Student: One lysine on a loop of our target, a bacterial cupin domain-containing protein, has three nanobody aspartates gathered around it.

The target sequence is: MKTAHLDDMIKGWFVGAFSPTALISDACEVAVKRYKAGDREASHYHRVATEVTLILEGTVRMAGKEWGAGDIVVLEPGDITDFEALTDAVNVVVKTPSVPNDKFLTGV

The starting nanobody is: EVQLVESGGGLVQPGGSLTLSCAASGSTFIFEGMAWYRQAPGKKRELVAGIDDDGNTYYMDSVKGRFTISRDNAKNSVYLQMNSLRAEDTAVYYCAASTDIKGWTEGWFDYWGQGTLVTVSS

Co-folded model of the target and the binder:
């Protein structure tokens, strides 16, 4: 049995092809991300990975729409989104596969 | 084009101090992670210290308590304060940056500087 703590992970990522992590794997990446109201992430897309974002708590804006608790947003390769936390929020993120250098910023 | 330029390397006696600086140009956004790596002759490049955009830091065990990483987001810069330097700290030091930080694994850094030499010798 192995153990870890989320607070020791970088940006909430606890599974993936990186370290530190609870499980090193290239099959997927998993994170729990905690946001404060007003937090933003720049507009981007992925070329390889599919990203699944579950809004666990709070309200966020992604891909031009607002999403609340229980909503799941799936971004396929090429789909463009930014991100803004409209309240304090908690998201669960799964990306498959776990591939470095797959995030491409837009509008820069 | 994004470029990272290190400065501050040089020759120093054991027990001395140096401050390394790395400035990023060509970017209008804040990197999610910045780090210092080093490579001694004949050795693999190794992580020295990292800092994310929330200010969380990581240090390799042999430099804890002696080195301090910091960043200035307004200047798009990262720094390494190196105190109590030892002969084994002699290496080329590289600045690295990532727009998508998930760990301190070398392959997850998108941008690398050309390096600055630190020599610790009596």
């Amino acid at each position: 049995m192995k153990t870890a703590h989320l607070d020791d992970m970088i940006k909430g990522w606890f599974v993936g092809a990186f370290s530190p992590t609870a499980l090193i794997s290239d099959a997927c990446e998993v994170a729990v991300k905690r946001y404060k109201a007003g937090d933003r992430e720049a507009s981007h897309y992925h070329r390889v990975a599919t990203e699944v974002t579950l809004i666990l708590e709070g309200t966020v804006r992604m891909a031009g729409k607002e999403w609340g608790a229980g909503d799941i947003v799936v971004l396929e390769p090429g789909d463009i989104t930014d991100f803004e936390a409209l309240t304090d929020a908690v998201n669960v993120v799964v990306k498959t596969p776990s591939v470095p250098n797959d995030k491409f910023l837009t509008g820069v | 084009e994004v470029q990272l330029v290190e400065s501050g390397g040089g020759l120093v006696q054991p027990g001395g101090s140096l401050t390394l600086s790395c400035a990023a140009s060509g970017s209008t956004f804040i990197f999610e992670g910045m780090a210092w790596y080093r490579q001694a002759p004949g050795k693999k490049r190794e992580l020295v210290a990292g800092i994310d955009d929330d200010g969380n830091t990581y240090y390799m065990d042999s430099v804890k308590g002696r080195f301090t990483i910091s960043r200035d987001n307004a200047k798009n810069s990262v720094y390494l304060q190196m105190n109590s330097l030892r002969a084994e700290d002699t290496a080329v030091y590289y600045c690295a940056a990532s727009t998508d930080i998930k760990g301190w694994t070398e392959g997850w850094f998108d941008y690398w500087g050309q390096g600055t030499l630190v020599t610790v010798s009596s």

How should I read the outcomes?

Tutor: Every structure and verdict here reflects a model's prediction of the interface, with nothing measured in a lab. Each variant is compared with the template, the best design so far. Numbering runs sequentially along each chain, without an antibody scheme. That lysine is target Lys11.

Student: What happens with D53W, in CDR2?

Tutor: The swap is predicted to be severely damaging. Binder Asp53 forms a salt bridge with target Lys11, and with tryptophan there the model cannot place the nanobody reliably. Losing the charge, adding a bulky ring, or both could be responsible. Asp53 stays.

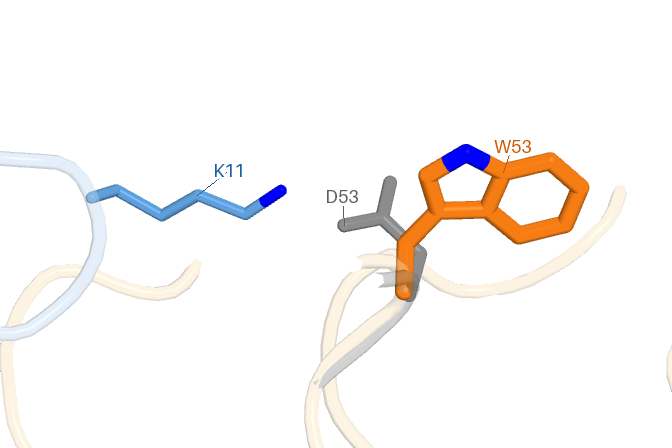
D53W laid onto the earlier pose near target Lys11, with the old side chain gray, the new one orange and target residues blue. Throughout, dashed lines are the polar contacts of just the one model drawn; the text goes by what most predictions agree on, which may be fewer bonds.

Student: And I101L with G103I, in CDR3?

Tutor: That variant is predicted to bind worse and is dropped. Binder Leu101 rests against target Ile10 and Lys11, as isoleucine did. Binder Ile103 packs against target Phe18 and Ser19, which glycine only grazed. However, binder Trp104 and Thr105 lose their hydrogen bonds to the Ser19 backbone, and Thr105 leaves Phe18. The new packing may not repay those losses, though neither swap is tested alone.

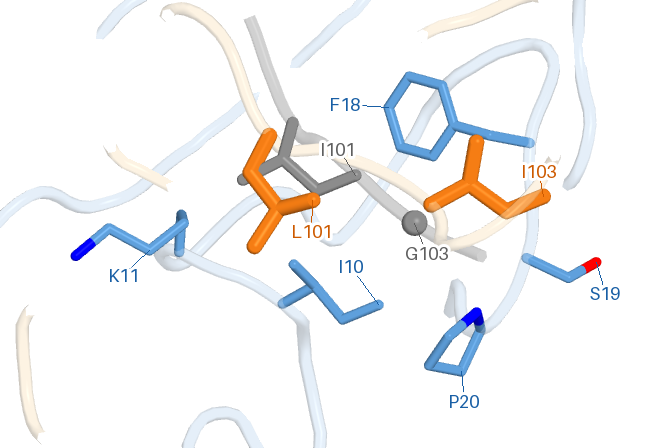
I101L and G103I, with target Ile10, Lys11, Phe18 and Ser19.

Student: What about D100S and F109Y, in the same loop?

Tutor: Predicted affinity decreases, so neither is kept. Binder Ser100 still lies against target Lys103, and either ring at binder position 109 only brushes target Asn101. Elsewhere, binder Glu32 loses its salt bridge to Lys103 and sits near the like charge of target Glu41. Poorer charge pairing may contribute.

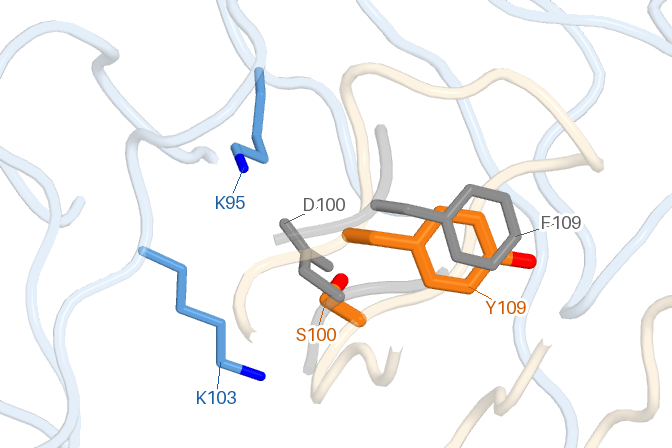
D100S and F109Y, with target Lys95 and Lys103.

Student: How does K102P in CDR3 fare?

Tutor: It is predicted to be tolerated, with no gain to change the template. Binder Lys102 packs against target Trp13 and Phe18 and forms a salt bridge with target Glu29, but also lies near the positive target Lys95. Proline keeps the aromatic contacts and gives up both the attraction and the repulsion, which may roughly cancel. Binder Ile101 also loses its packing, while binder Glu32 meets target Lys11.

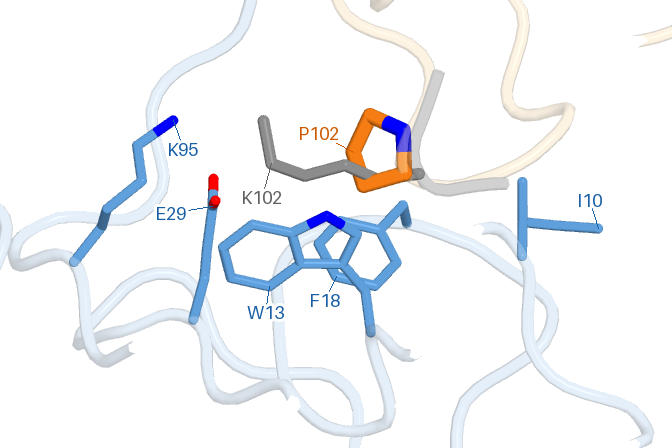
K102P, with target Trp13, Phe18, Glu29 and Lys95.

Student: Suppose K102P comes with T105N?

Tutor: Predicted affinity is again about level, and the template stands. Proline behaves as before. Binder Asn105 preserves threonine's contact with target Phe18 and its hydrogen bond to the backbone of target Ser19, so one small polar residue seems able to replace the other.

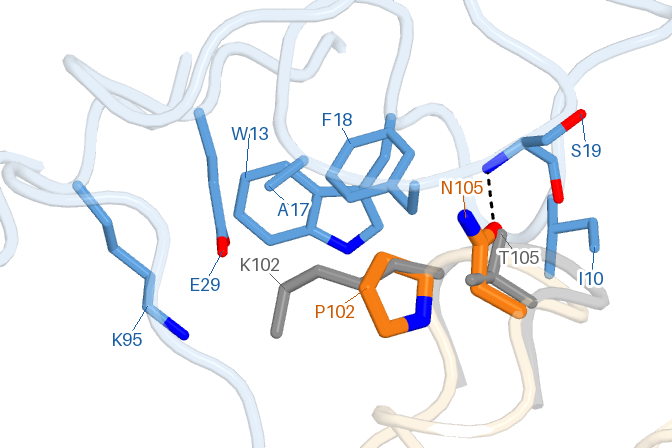
K102P and T105N, with target Trp13, Phe18, Ser19 and Glu29.

Student: What of N56K in CDR2 together with G103T in CDR3?

Tutor: The pair is predicted to be advantageous, and this variant becomes the template. Binder Asn56 had no stable contact, whereas lysine hydrogen-bonds to the backbone of target Asp7. Binder Thr103 packs against target Phe18 and bonds to the backbone of target Ser19, and binder Thr99 gains contacts with target Lys103 and Leu105.

Binder Trp104 and Thr105 lose their Ser19 bonds, just as in the variant containing G103I. Unlike isoleucine, though, threonine has a hydroxyl to supply a replacement, which may explain the difference.

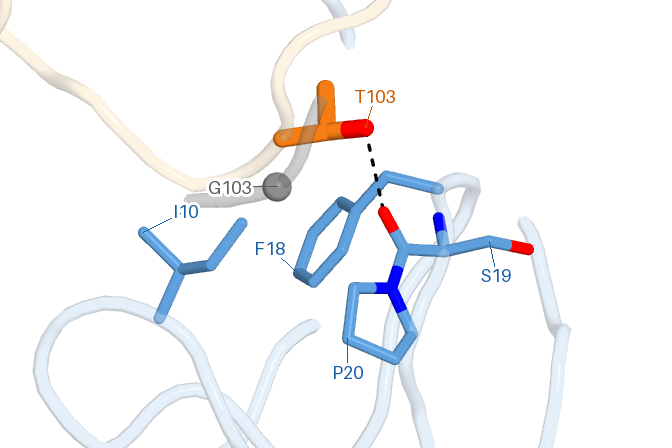
G103T, with target Ile10, Phe18, Ser19 and Pro20.

Student: On that template, what do D52Y and K102V do?

Tutor: This variant is far less likely to bind, by the model, and is discarded. In the template, binder Asp52 lies against target Lys11, and binder Lys102 reaches target Trp13, Phe18 and Glu29. The variant has no dependable pose to compare. Tyrosine might crowd Lys11, or valine might distort CDR3, but the effects cannot be separated.

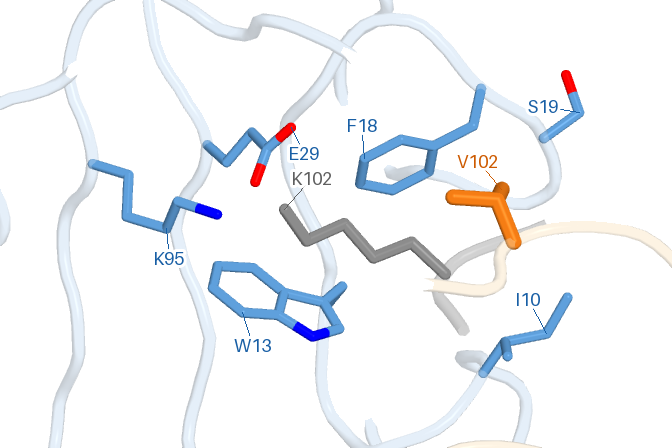
K102V, with target Trp13, Phe18, Glu29 and Lys95.

Student: And K102W with W104F, both in CDR3?

Tutor: Predicted affinity is much lower, so the template holds. Binder Phe104 keeps tryptophan's contact with target Ile10. Binder Trp102, however, merely skims Ile10 and loses lysine's contacts with target Trp13, Phe18 and Glu29. The large ring probably fits poorly there, although W104F may share the blame.

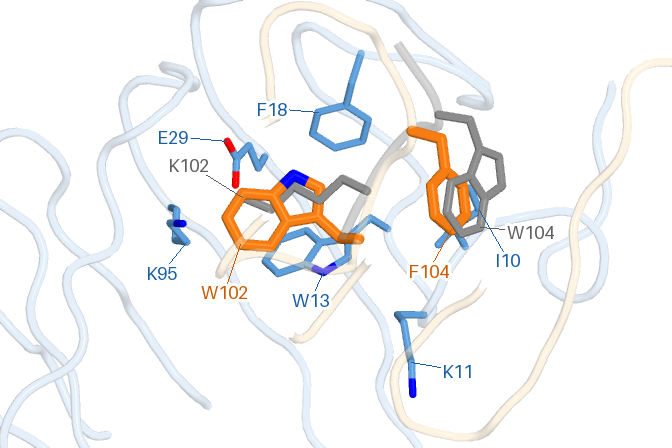
K102W and W104F, with target Ile10, Trp13, Phe18 and Glu29.

Student: What if K56N restores the original CDR2 residue?

Tutor: Predicted binding hardly changes, although the hydrogen bond to the backbone of target Asp7 disappears. This variant differs from the start only by G103T, which suggests that threonine supplies most of the earlier gain. The template retains Lys56.

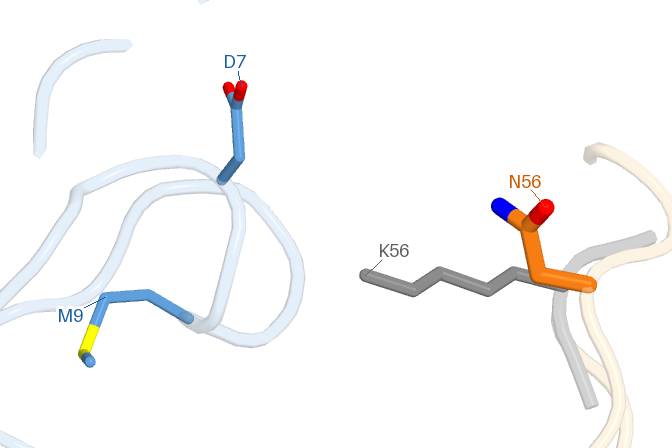
K56N, with target Asp7 and Met9.

Student: How about D110T, near the end of CDR3?

Tutor: It is predicted to be tolerated, but is not adopted. Binder Thr110 hydrogen-bonds to target Asn101, which aspartate scarcely reaches in this template. Binder Trp108 gains a bond to the backbone of target Ala17, while binder Thr99 loses one to target Lys103. New hydrogen bonds need not add up to a benefit.

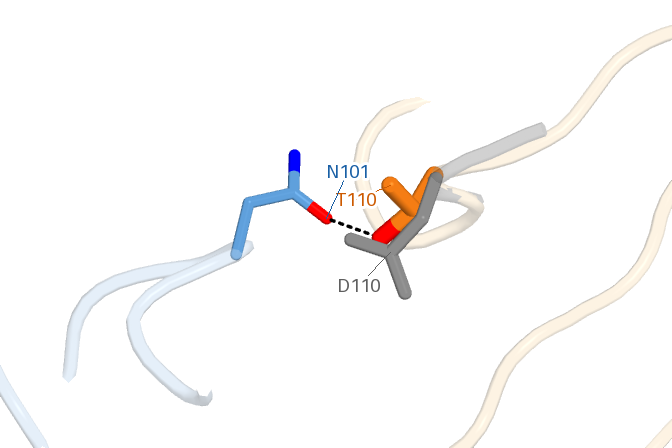
D110T, with target Asn101.

Student: What comes of D53Y and K56H, both in CDR2?

Tutor: The variant is predicted to bind far worse and is set aside. The salt bridge from binder position 53 to target Lys11 is gone and the pose shifts, putting Tyr53 against target Ala42 and Leu105. Binder Phe29 loses its usual contacts, and binder His56 finds no lasting partner. Since position 56 can give up its bond harmlessly and D53W alone is so costly, replacing Asp53 is the likelier cause.

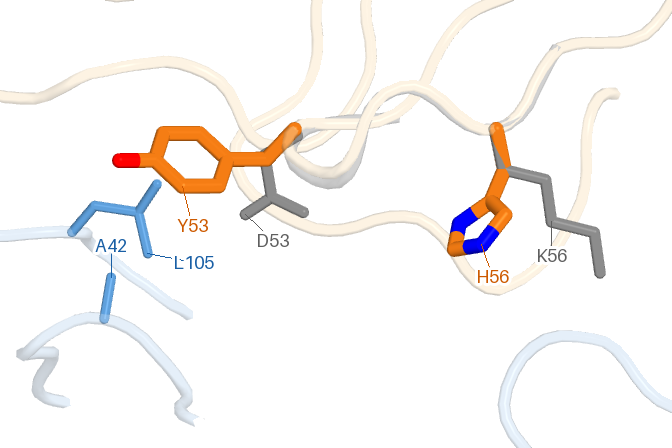
D53Y and K56H, with the old binder laid onto the new pose near target Ala42 and Leu105.

Student: And T105E alone, in CDR3?

Tutor: Predicted affinity increases, making this the new template. Binder Thr105 has lacked a steady contact since Thr103 arrived. Glutamate packs against target Phe18 and hydrogen-bonds to the backbone of target Ser19, perhaps because its longer side chain spans the gap. It forms no salt bridge, so reach and hydrogen bonding look more relevant than charge pairing.

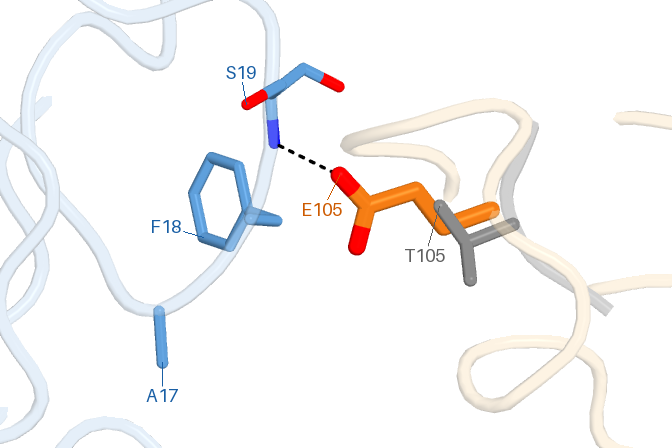
T105E, with target Ala17, Phe18 and Ser19.

Student: What does F29Y do in CDR1?

Tutor: By the model, it is about equally likely to bind, and phenylalanine stays. Binder Phe29 lies against target Leu105 and Val108, while tyrosine keeps only Leu105. Either ring seems adequate, with no evident use for the hydroxyl.

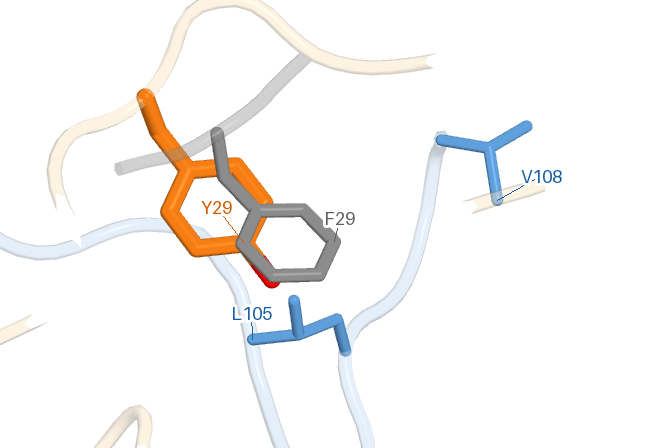
F29Y, with target Leu105 and Val108.

Student: How do K102L and E105V fare together?

Tutor: They are predicted to be damaging and are not carried forward. Binder Leu102 keeps target Trp13 and Phe18 but loses the salt bridge to target Glu29. Binder Val105 loses the Phe18 contact and the bond to target Ser19. Because proline sheds the same salt bridge at little cost, I suspect the short, nonpolar valine, though it is not isolated here.

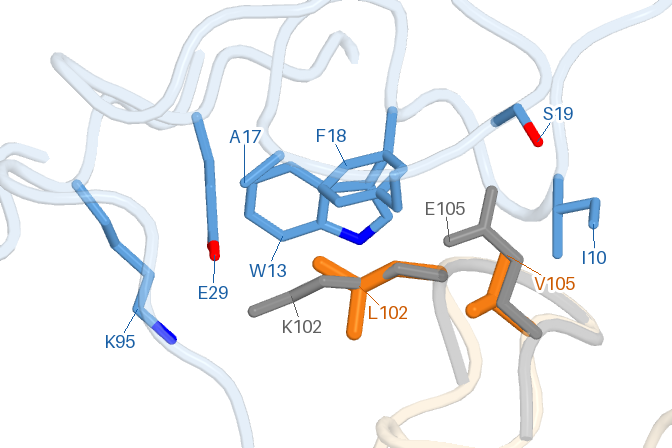
K102L and E105V, with target Trp13, Phe18, Ser19 and Glu29.

Student: What about K102P paired with W108Y, also in CDR3?

Tutor: Predicted affinity is lower, leaving the template unchanged. Binder Trp108 covers target Ala17, Phe18, Val99 and Pro100. Tyrosine keeps the hydrogen bond to the Ala17 backbone but packs only against Phe18 and Pro100. K102P is neutral on the starting design, so the smaller ring is a plausible cause, although proline could act differently on this template.

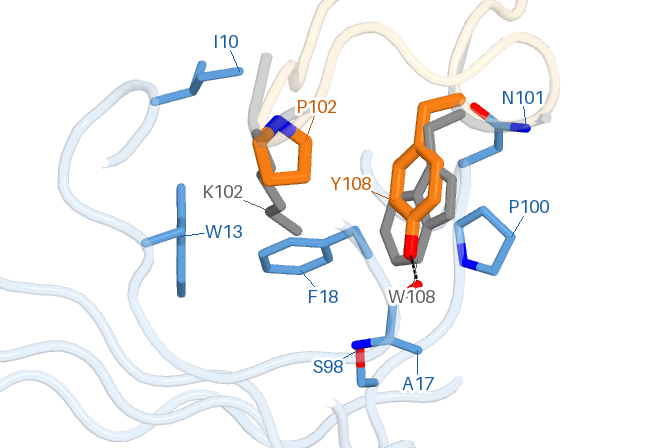
W108Y and K102P, with target Trp13, Ala17, Phe18 and Pro100.

Student: And T99V with I101L, early in CDR3?

Tutor: This variant is predicted to bind better and becomes the template. Binder Val99 keeps threonine's contact with target Leu105 and adds packing against target Lys103. Binder Leu101 meets target Ile10 and Lys11 as isoleucine did, while binder Trp108 loses its bond to target Ala17. A methyl in place of a hydroxyl may suit the leucine and the lysine's hydrocarbon stem, but the credit belongs to the pair.

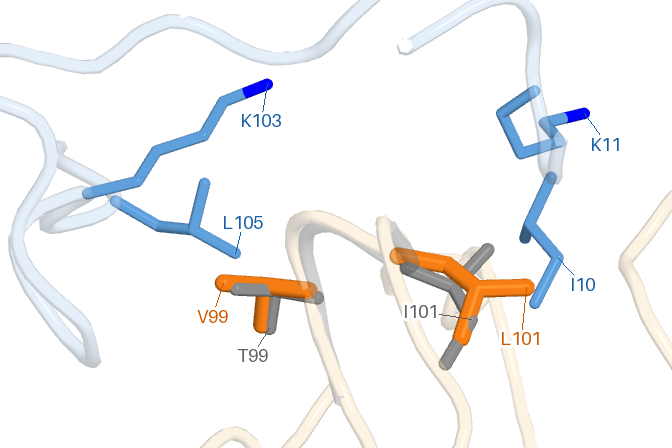
T99V and I101L, with target Ile10, Lys11, Lys103 and Leu105.

Student: Which design is best overall?

Tutor: That one, carrying N56K, T99V, I101L, G103T and T105E. It is predicted to bind far better than the start, and its interface is modelled with confidence.

Its sequence is: EVQLVESGGGLVQPGGSLTLSCAASGSTFIFEGMAWYRQAPGKKRELVAGIDDDGKTYYMDSVKGRFTISRDNAKNSVYLQMNSLRAEDTAVYYCAASVDLKTWEEGWFDYWGQGTLVTVSS

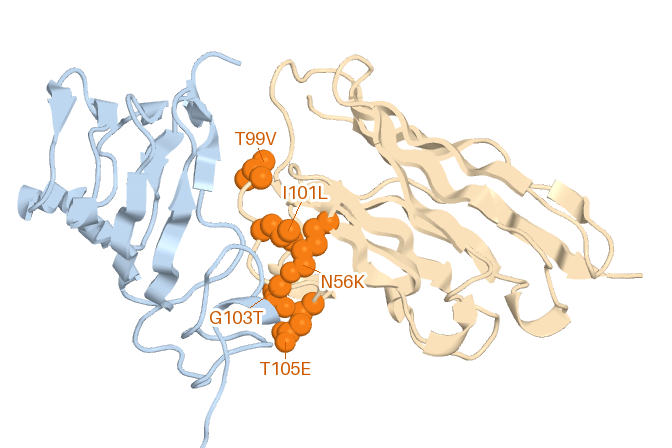
The whole final complex, with the target pale blue, the binder pale orange and side chains that differ from the start as orange spheres.

Student: So what does this target want from a binder?

Tutor: The predictions favor an acidic CDR2 around target Lys11, with binder Asp52 packing against it and Asp53 and Asp54 forming salt bridges. At target Phe18 and Ser19, they favor side chains that both pack and hydrogen-bond to the backbone, as binder Thr103 and Glu105 do. Nonpolar contact comes from the binder's Val99 and Leu101, its broad Trp108 and an aromatic ring at position 29. Binder position 102 appears to need a fit against target Trp13 and Phe18 more than a charge, while positions 56 and 110 allow some variation.

The clearest thing to avoid is a bulky aromatic at binder position 53. The paired swaps also argue, less directly, against tyrosine at 52, tryptophan or valine at 102, purely nonpolar side chains at 103 and 105, and a smaller ring at 108.